The starting design was a 91-residue minibinder that lay across the helices of a bacterial four-helix bundle protein. All structures and effects on binding described here were computational predictions, not measurements.

Target sequence: MAPDSSDYSYKRLIAWQKADILALEIYKATRMFPKHELYGITSQIRRSALSVVLNIIEGYARQNKNEFRQFLRIAYGSLVETEYLLYFAKEQTYLTEVEYVKLEGLKKECGQVLWKLLKSQNV

Starting binder sequence: HKKYTEEELIVMFNEAADRFKKGFATLPELVKNGKTGNLVHYSNIAFAGLDEAITAALQMEPETAKKYMDSLNKAFMDSFLELLKQIRAAN

Here is the predicted structure of the unmutated complex.
């Protein structure tokens, strides 16, 4: 019997697991943003959060340490953008303090794991 | 005086929104089929369409813009959730 694809896929990466949770929680939180932010922060933060996820997945698929490292660097940059947009959303009162602390905590966890994974690709 | 008529803006919006919707819908299919080596490329193309649609909407009359942006947001939300579902279900 062939093993479950998750045993050989990006799903075993803790960095992906944290990025996936962050993206879903951002999707949930942005449902409550003012409709006029569809022109601005709502689309931007959903895009940046998704970019973290997609860069981890694609980097893993390339099966090359140098390429994986470059995709992880891009993922980390997208995570920094997400952090700024979370701060901006809080400053605009679109997130409660409780929501902000939760999302920032998820972002911080993702960043710590992503950074560690990125550093492990240095040869 | 406006640079574009309202009808021209609607055409520009619909063309860009169509590129976003079609491009973004490609991502779940790529994930489902294990073709994950170009996700970022297709994502970037799709989001360029979204950016263009937003730019057109910002030039419309407010009530017209709201109508078109509400429709685009629904498509975005549905596709975003579907993509995350396929990523979690993949392989």

The binder's second and third helices made most of the interface. Its Phe24, Phe47, Phe80 and Leu83 gathered around the target's Leu50. To one side, binder Ile54, Leu58 and Met69 covered target Tyr39. To the other, binder Ile87 and Arg88 lay against target Trp16. Salt bridges joined binder Asp51 to target Arg47, and binder Arg88 to target Asp20.

## Mutant 1

Asn38Arg+Met77Asp scored above the starting design and became the best design so far. Met77 had rested on the target's Tyr27, whereas Asp77 formed a salt bridge with target Arg46. Binder position 38, in a loop, only grazed the target before and after. The new charge pair was the likelier source of the gain, though neither edit was tested alone.

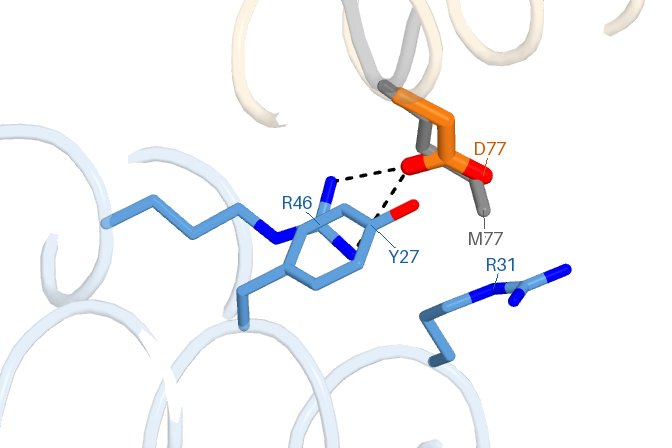
Met77Asp near target Tyr27, Arg31 and Arg46, with the old side chain gray, the new one orange and target residues blue. Here and below, any dashes link polar atoms that lie close in one sampled model; the description keeps to bonds found in a majority of the models.

## Mutant 2

Val40Leu+Leu81Glu scored far below the best design so far, which remained mutant 1. Leu40 kept valine's contacts and also reached the target's Phe71, while Glu81 added a hydrogen bond to target Tyr27. However, binder Gly37 lost its backbone hydrogen bond to target Arg62. The longer leucine may have shifted that loop, or glutamate may have been costly to shield from water.

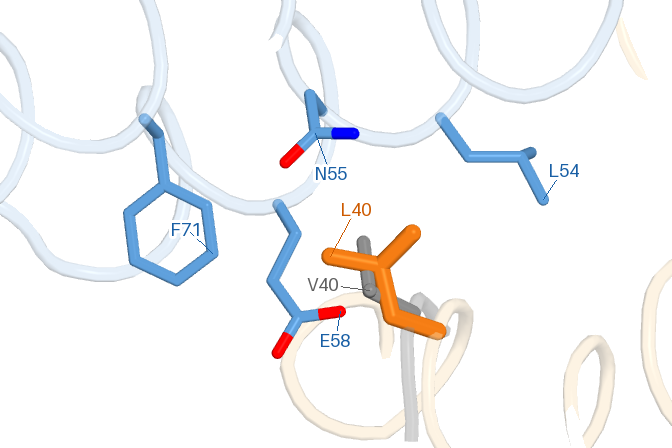
Val40Leu beside target Leu54, Asn55, Glu58 and Phe71.

## Mutant 3

Ser43Trp+Phe76Gln scored below mutant 1. Serine had hardly reached the target, while tryptophan spread over its Arg47, Leu50, Ser51 and Leu54. Gln76 gave up phenylalanine's packing against target Ser43 and Arg46, and binder Phe24 and Phe47 both left target Leu50. The added bulk seemed to displace existing contacts.

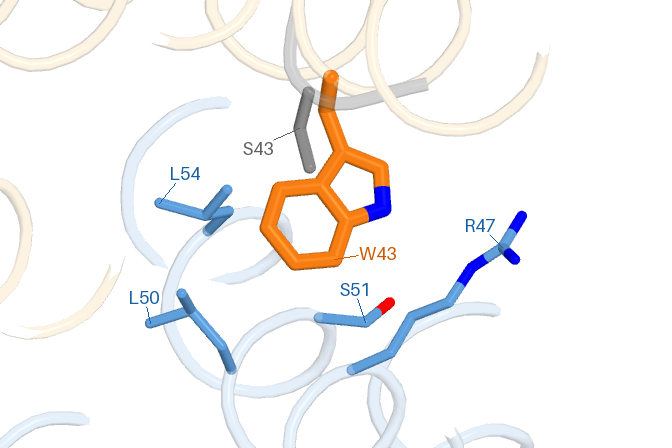
Ser43Trp with target Arg47, Leu50, Ser51 and Leu54.

## Mutant 4

Arg38Phe+Arg88Leu fell far below the best design so far. The binder could not be placed reliably, so its new contacts were unknown. Leucine could not have kept Arg88's salt bridge to target Asp20, but the phenylalanine in the loop may also have contributed.

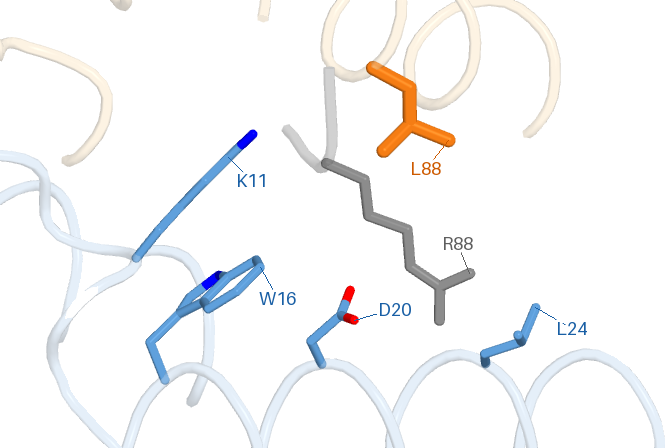
Arg88Leu, laid onto the earlier design's pose, near target Lys11, Trp16, Asp20 and Leu24.

## Mutant 5

With Phe80Leu+Ile87Thr, the design scored below mutant 1. Leu80 still met the target's Arg46 and Leu50 but no longer reached Tyr27. Thr87 kept the backbone hydrogen bond to target Tyr10 but lost isoleucine's packing against that residue and Trp16. Both smaller side chains probably left aromatic surface less well covered.

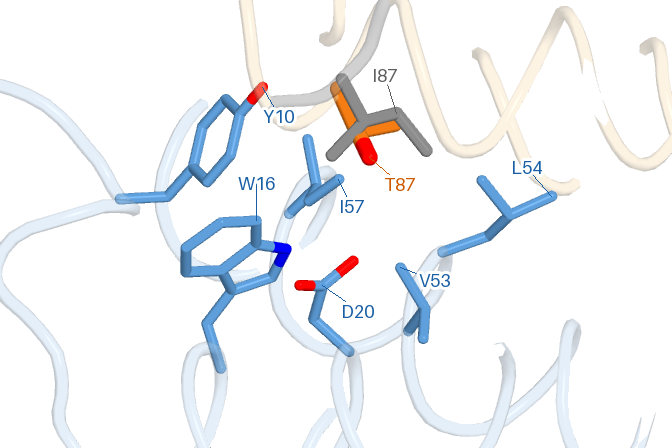
Ile87Thr among target Tyr10, Trp16, Asp20, Val53, Leu54 and Ile57.

## Mutant 6

Phe80Leu+Arg88Lys also came in below the best design so far. This time Leu80 retained all of phenylalanine's partners. Lys88 preserved the salt bridge to target Asp20 but lost contact with target Trp16, perhaps because lysine lacks arginine's flat end group. The shared Phe80Leu edit could also have cost something in both mutants.

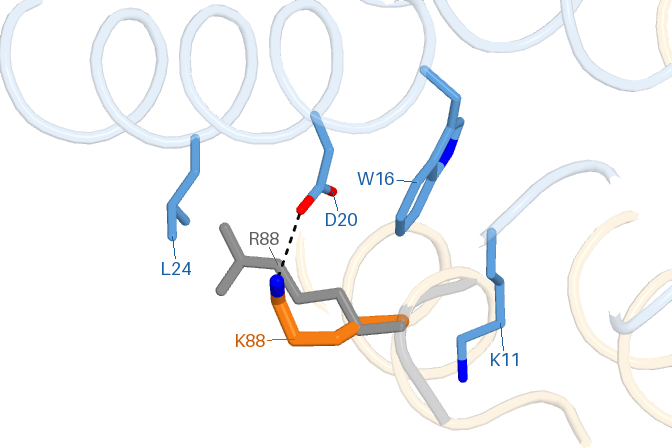
Arg88Lys facing target Lys11, Trp16, Asp20 and Leu24.

## Mutant 7

Leu58Phe+Arg88Met scored far below mutant 1. Leu58 had leaned on the target's Tyr39, but the larger phenylalanine found no lasting partner. Met88 stayed against target Trp16 but, being uncharged, lost the bridge to Asp20. Both ends of the interface gave something up, and their shares of the drop could not be separated.

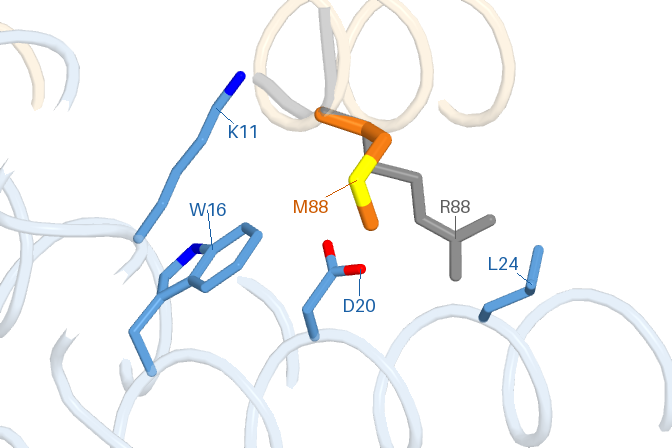
Arg88Met near target Lys11, Trp16, Asp20 and Leu24.

## Mutant 8

Phe24Tyr+Leu39Lys landed far below the best design so far. Tyr24 touched the target's Leu50 as phenylalanine had. Lys39 kept leucine's contact with target Ile57 and lay along Glu58 without forming a salt bridge, while binder Thr36 slipped off Ile57. Polar groups may have suited these greasy sites poorly, but the contacts did little to explain so large a fall.

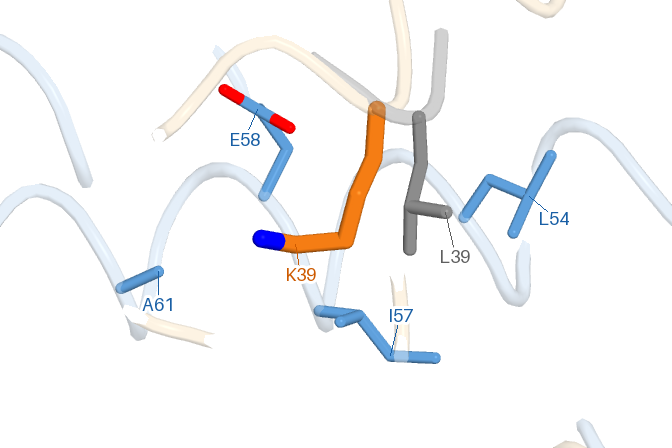
Leu39Lys beside target Leu54, Ile57, Glu58 and Ala61.

## Mutant 9

Asp51His+Leu83Trp scored far below mutant 1 as well. Histidine lost aspartate's salt bridge to the target's Arg47 and made no stable contact instead. Trp83 extended from target Leu50 to Leu54, but binder Gly37 came away from target Arg62, and binder Phe76 from target Ser43. These scattered losses suggested that the large ring had shifted the binder.

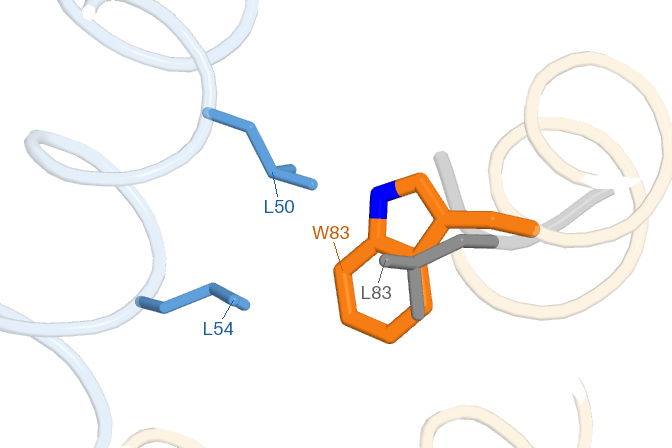
Leu83Trp against target Leu50 and Leu54.

## Mutant 10

Arg38Lys+Asp77Met scored below the best design so far. Lys38, like arginine, only brushed the target's Glu58. Met77 returned to target Tyr27 and gave up the bridge to Arg46, though binder Asp70 gained one to target Lys35. With position 38 still positive and peripheral, the result supported Asp77 as the useful edit in mutant 1.

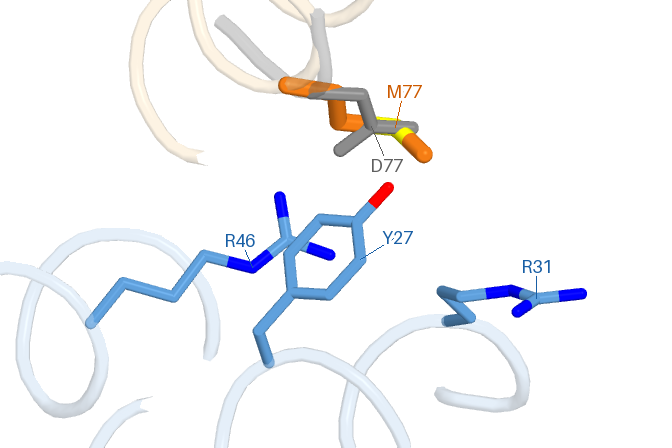
Asp77Met near target Tyr27, Arg31 and Arg46.

## Mutant 11

Gly37Tyr+Phe47Leu finished below mutant 1. Tyr37 kept the backbone hydrogen bond to the target's Arg62, but its ring added no contact, and binder Leu39 left target Ile57. Leu47 retained target Arg47 but not Leu50. Replacing a flexible glycine may have strained the loop, and the smaller leucine may have loosened the central packing.

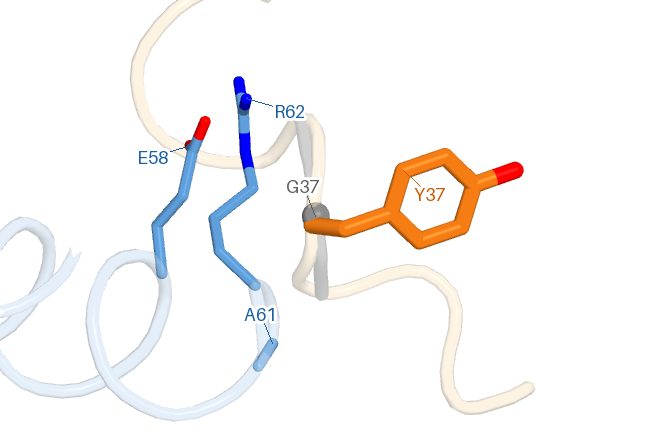
Gly37Tyr beside target Glu58, Ala61 and Arg62.

## Mutant 12

Val31Ile+Leu84Tyr dropped far below the best design so far. Binder position 31 still only skimmed the target's Tyr10. Leu84 had nestled against target Ala23 and Leu24, whereas tyrosine left Ala23 and hydrogen-bonded to Asp20. Binder Phe80, Ile87 and Arg88 each lost some packing, suggesting that the ring was too large for this site.

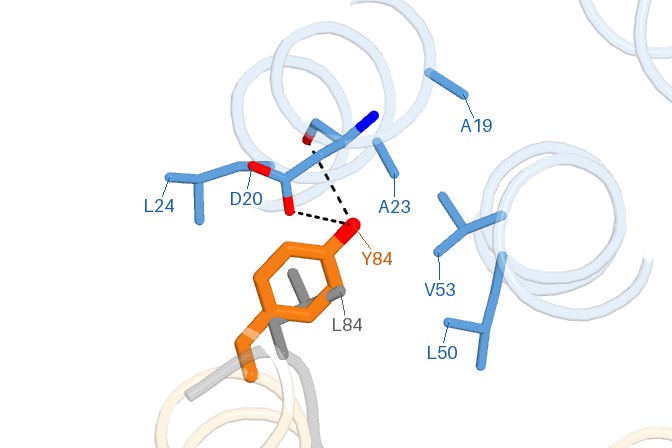
Leu84Tyr among target Ala19, Asp20, Ala23, Leu24, Leu50 and Val53.

## Mutant 13

Asp77Arg+Ile87Leu scored far below mutant 1. Arg77 lay against the target's Tyr27 and replaced the bridge to Arg46 with a like charge, which probably repelled it. Leu87, like threonine earlier, lost packing against target Tyr10 and Trp16, so side-chain shape may have mattered as well as greasiness.

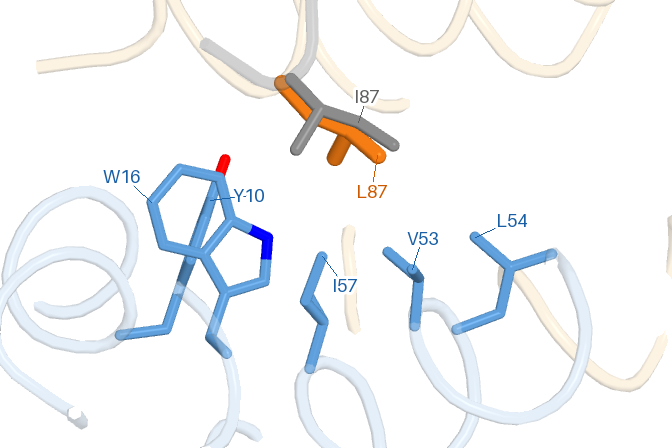
Ile87Leu with target Tyr10, Trp16, Val53, Leu54 and Ile57.

## Mutant 14

Val31Ser+Leu39Lys came out below the best design so far. Ser31 lost valine's faint touch on the target's Tyr10. Lys39 lay against target Leu54 and Ile57 but lost the backbone hydrogen bond to Glu58. As in mutant 8, lysine found no salt bridge and binder Thr36 left Ile57, hinting that leucine suited this nonpolar patch better.

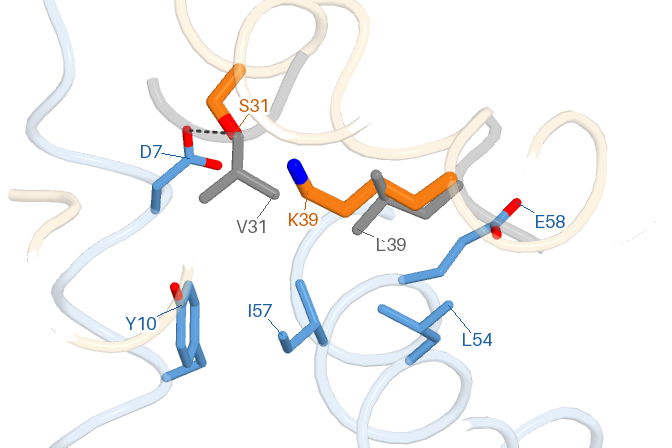
Leu39Lys and Val31Ser near target Asp7, Tyr10, Leu54, Ile57 and Glu58.

## Mutant 15

Val40Asn+Arg88Tyr scored about level with mutant 1, which stayed the best design so far. Asn40 exchanged valine's packing for hydrogen bonds to the target's Asn55 and Glu58. Tyr88 kept contact with target Trp16 but lost the bridge to Asp20. Either both edits were tolerated or one offset the other, so that bridge was not indispensable.

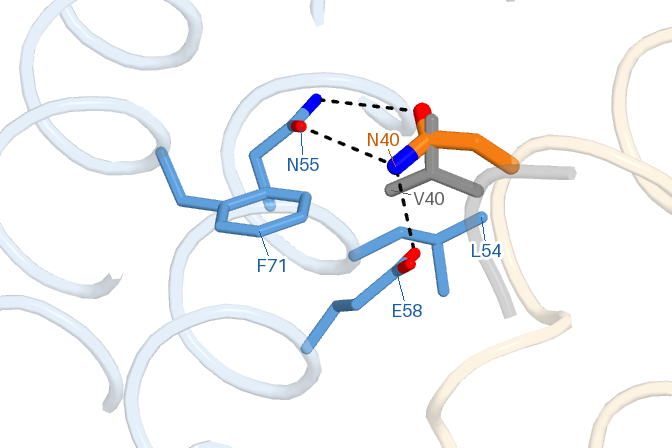
Val40Asn beside target Leu54, Asn55, Glu58 and Phe71.

## Mutant 16

Leu27Ile+Asn73Lys scored above mutant 1 and replaced it as the best design so far. Leu27 had made no lasting contact, whereas Ile27 reached the target's Leu54. Asn73 had touched target Leu38, while the longer lysine lay along Lys35 and hydrogen-bonded to the backbone of Arg31. Binder Asp70 also gained a salt bridge to target Lys35. These additions apparently outweighed packing lost by binder Phe47 and Ile87, though neither edit could be credited alone.

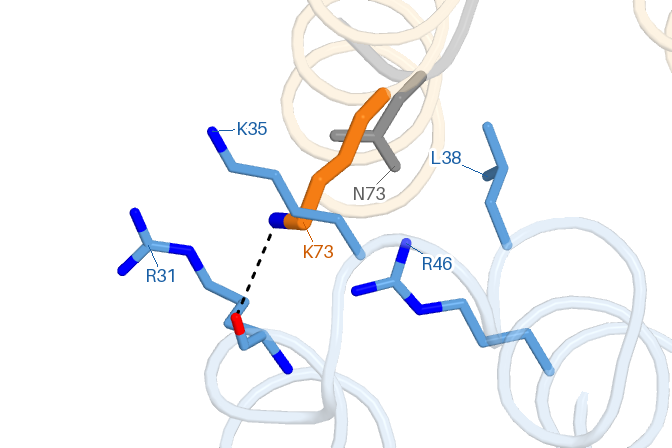
Asn73Lys near target Arg31, Lys35, Leu38 and Arg46.

## The final design

Mutant 16 was the best overall, carrying Leu27Ile+Asn38Arg+Asn73Lys+Met77Asp. It scored far above the starting design, with a confidently predicted interface.

Final binder sequence: HKKYTEEELIVMFNEAADRFKKGFATIPELVKNGKTGRLVHYSNIAFAGLDEAITAALQMEPETAKKYMDSLKKAFDDSFLELLKQIRAAN

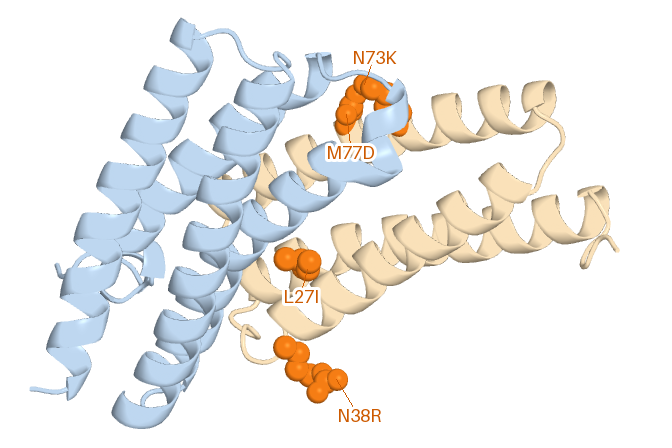
The final complex, with the target pale blue, the binder pale orange and side chains that differ from the start as orange spheres.

## What the predictions favored

The predictions favored a closely fitted hydrophobic center. Binder Phe24, Phe80 and Leu83 covered target Leu50, while binder Ile27, Leu39 and Val40 met target Leu54. On the flanks, leucines at binder positions 58 and 84 suited target Tyr39 and the Ala23 and Leu24 patch, and aromatic rings at 47 and 76 lay against target Arg47 and Arg46.

Around that center, they favored matched polar groups: an acid at binder 77 for target Arg46, another at 70 for target Lys35, and a long hydrogen-bond donor at 73 for the backbone of target Arg31. Backbone hydrogen bonds from binder Gly37, Leu39, Val40, Ile87, Arg88 and Ala90 held the edges. Arginine at 88 paired with target Asp20, although tyrosine there was tolerated alongside Asn40.

Since edits came in pairs, the cautions were inferences. The predictions argued against larger rings at binder positions 43, 58, 83 and 84, smaller side chains at 47, 76 and 80, threonine or leucine at 87, lysine at 39 and a positive charge at 77. Extra contacts from one side chain tended not to improve predicted binding when others nearby were displaced.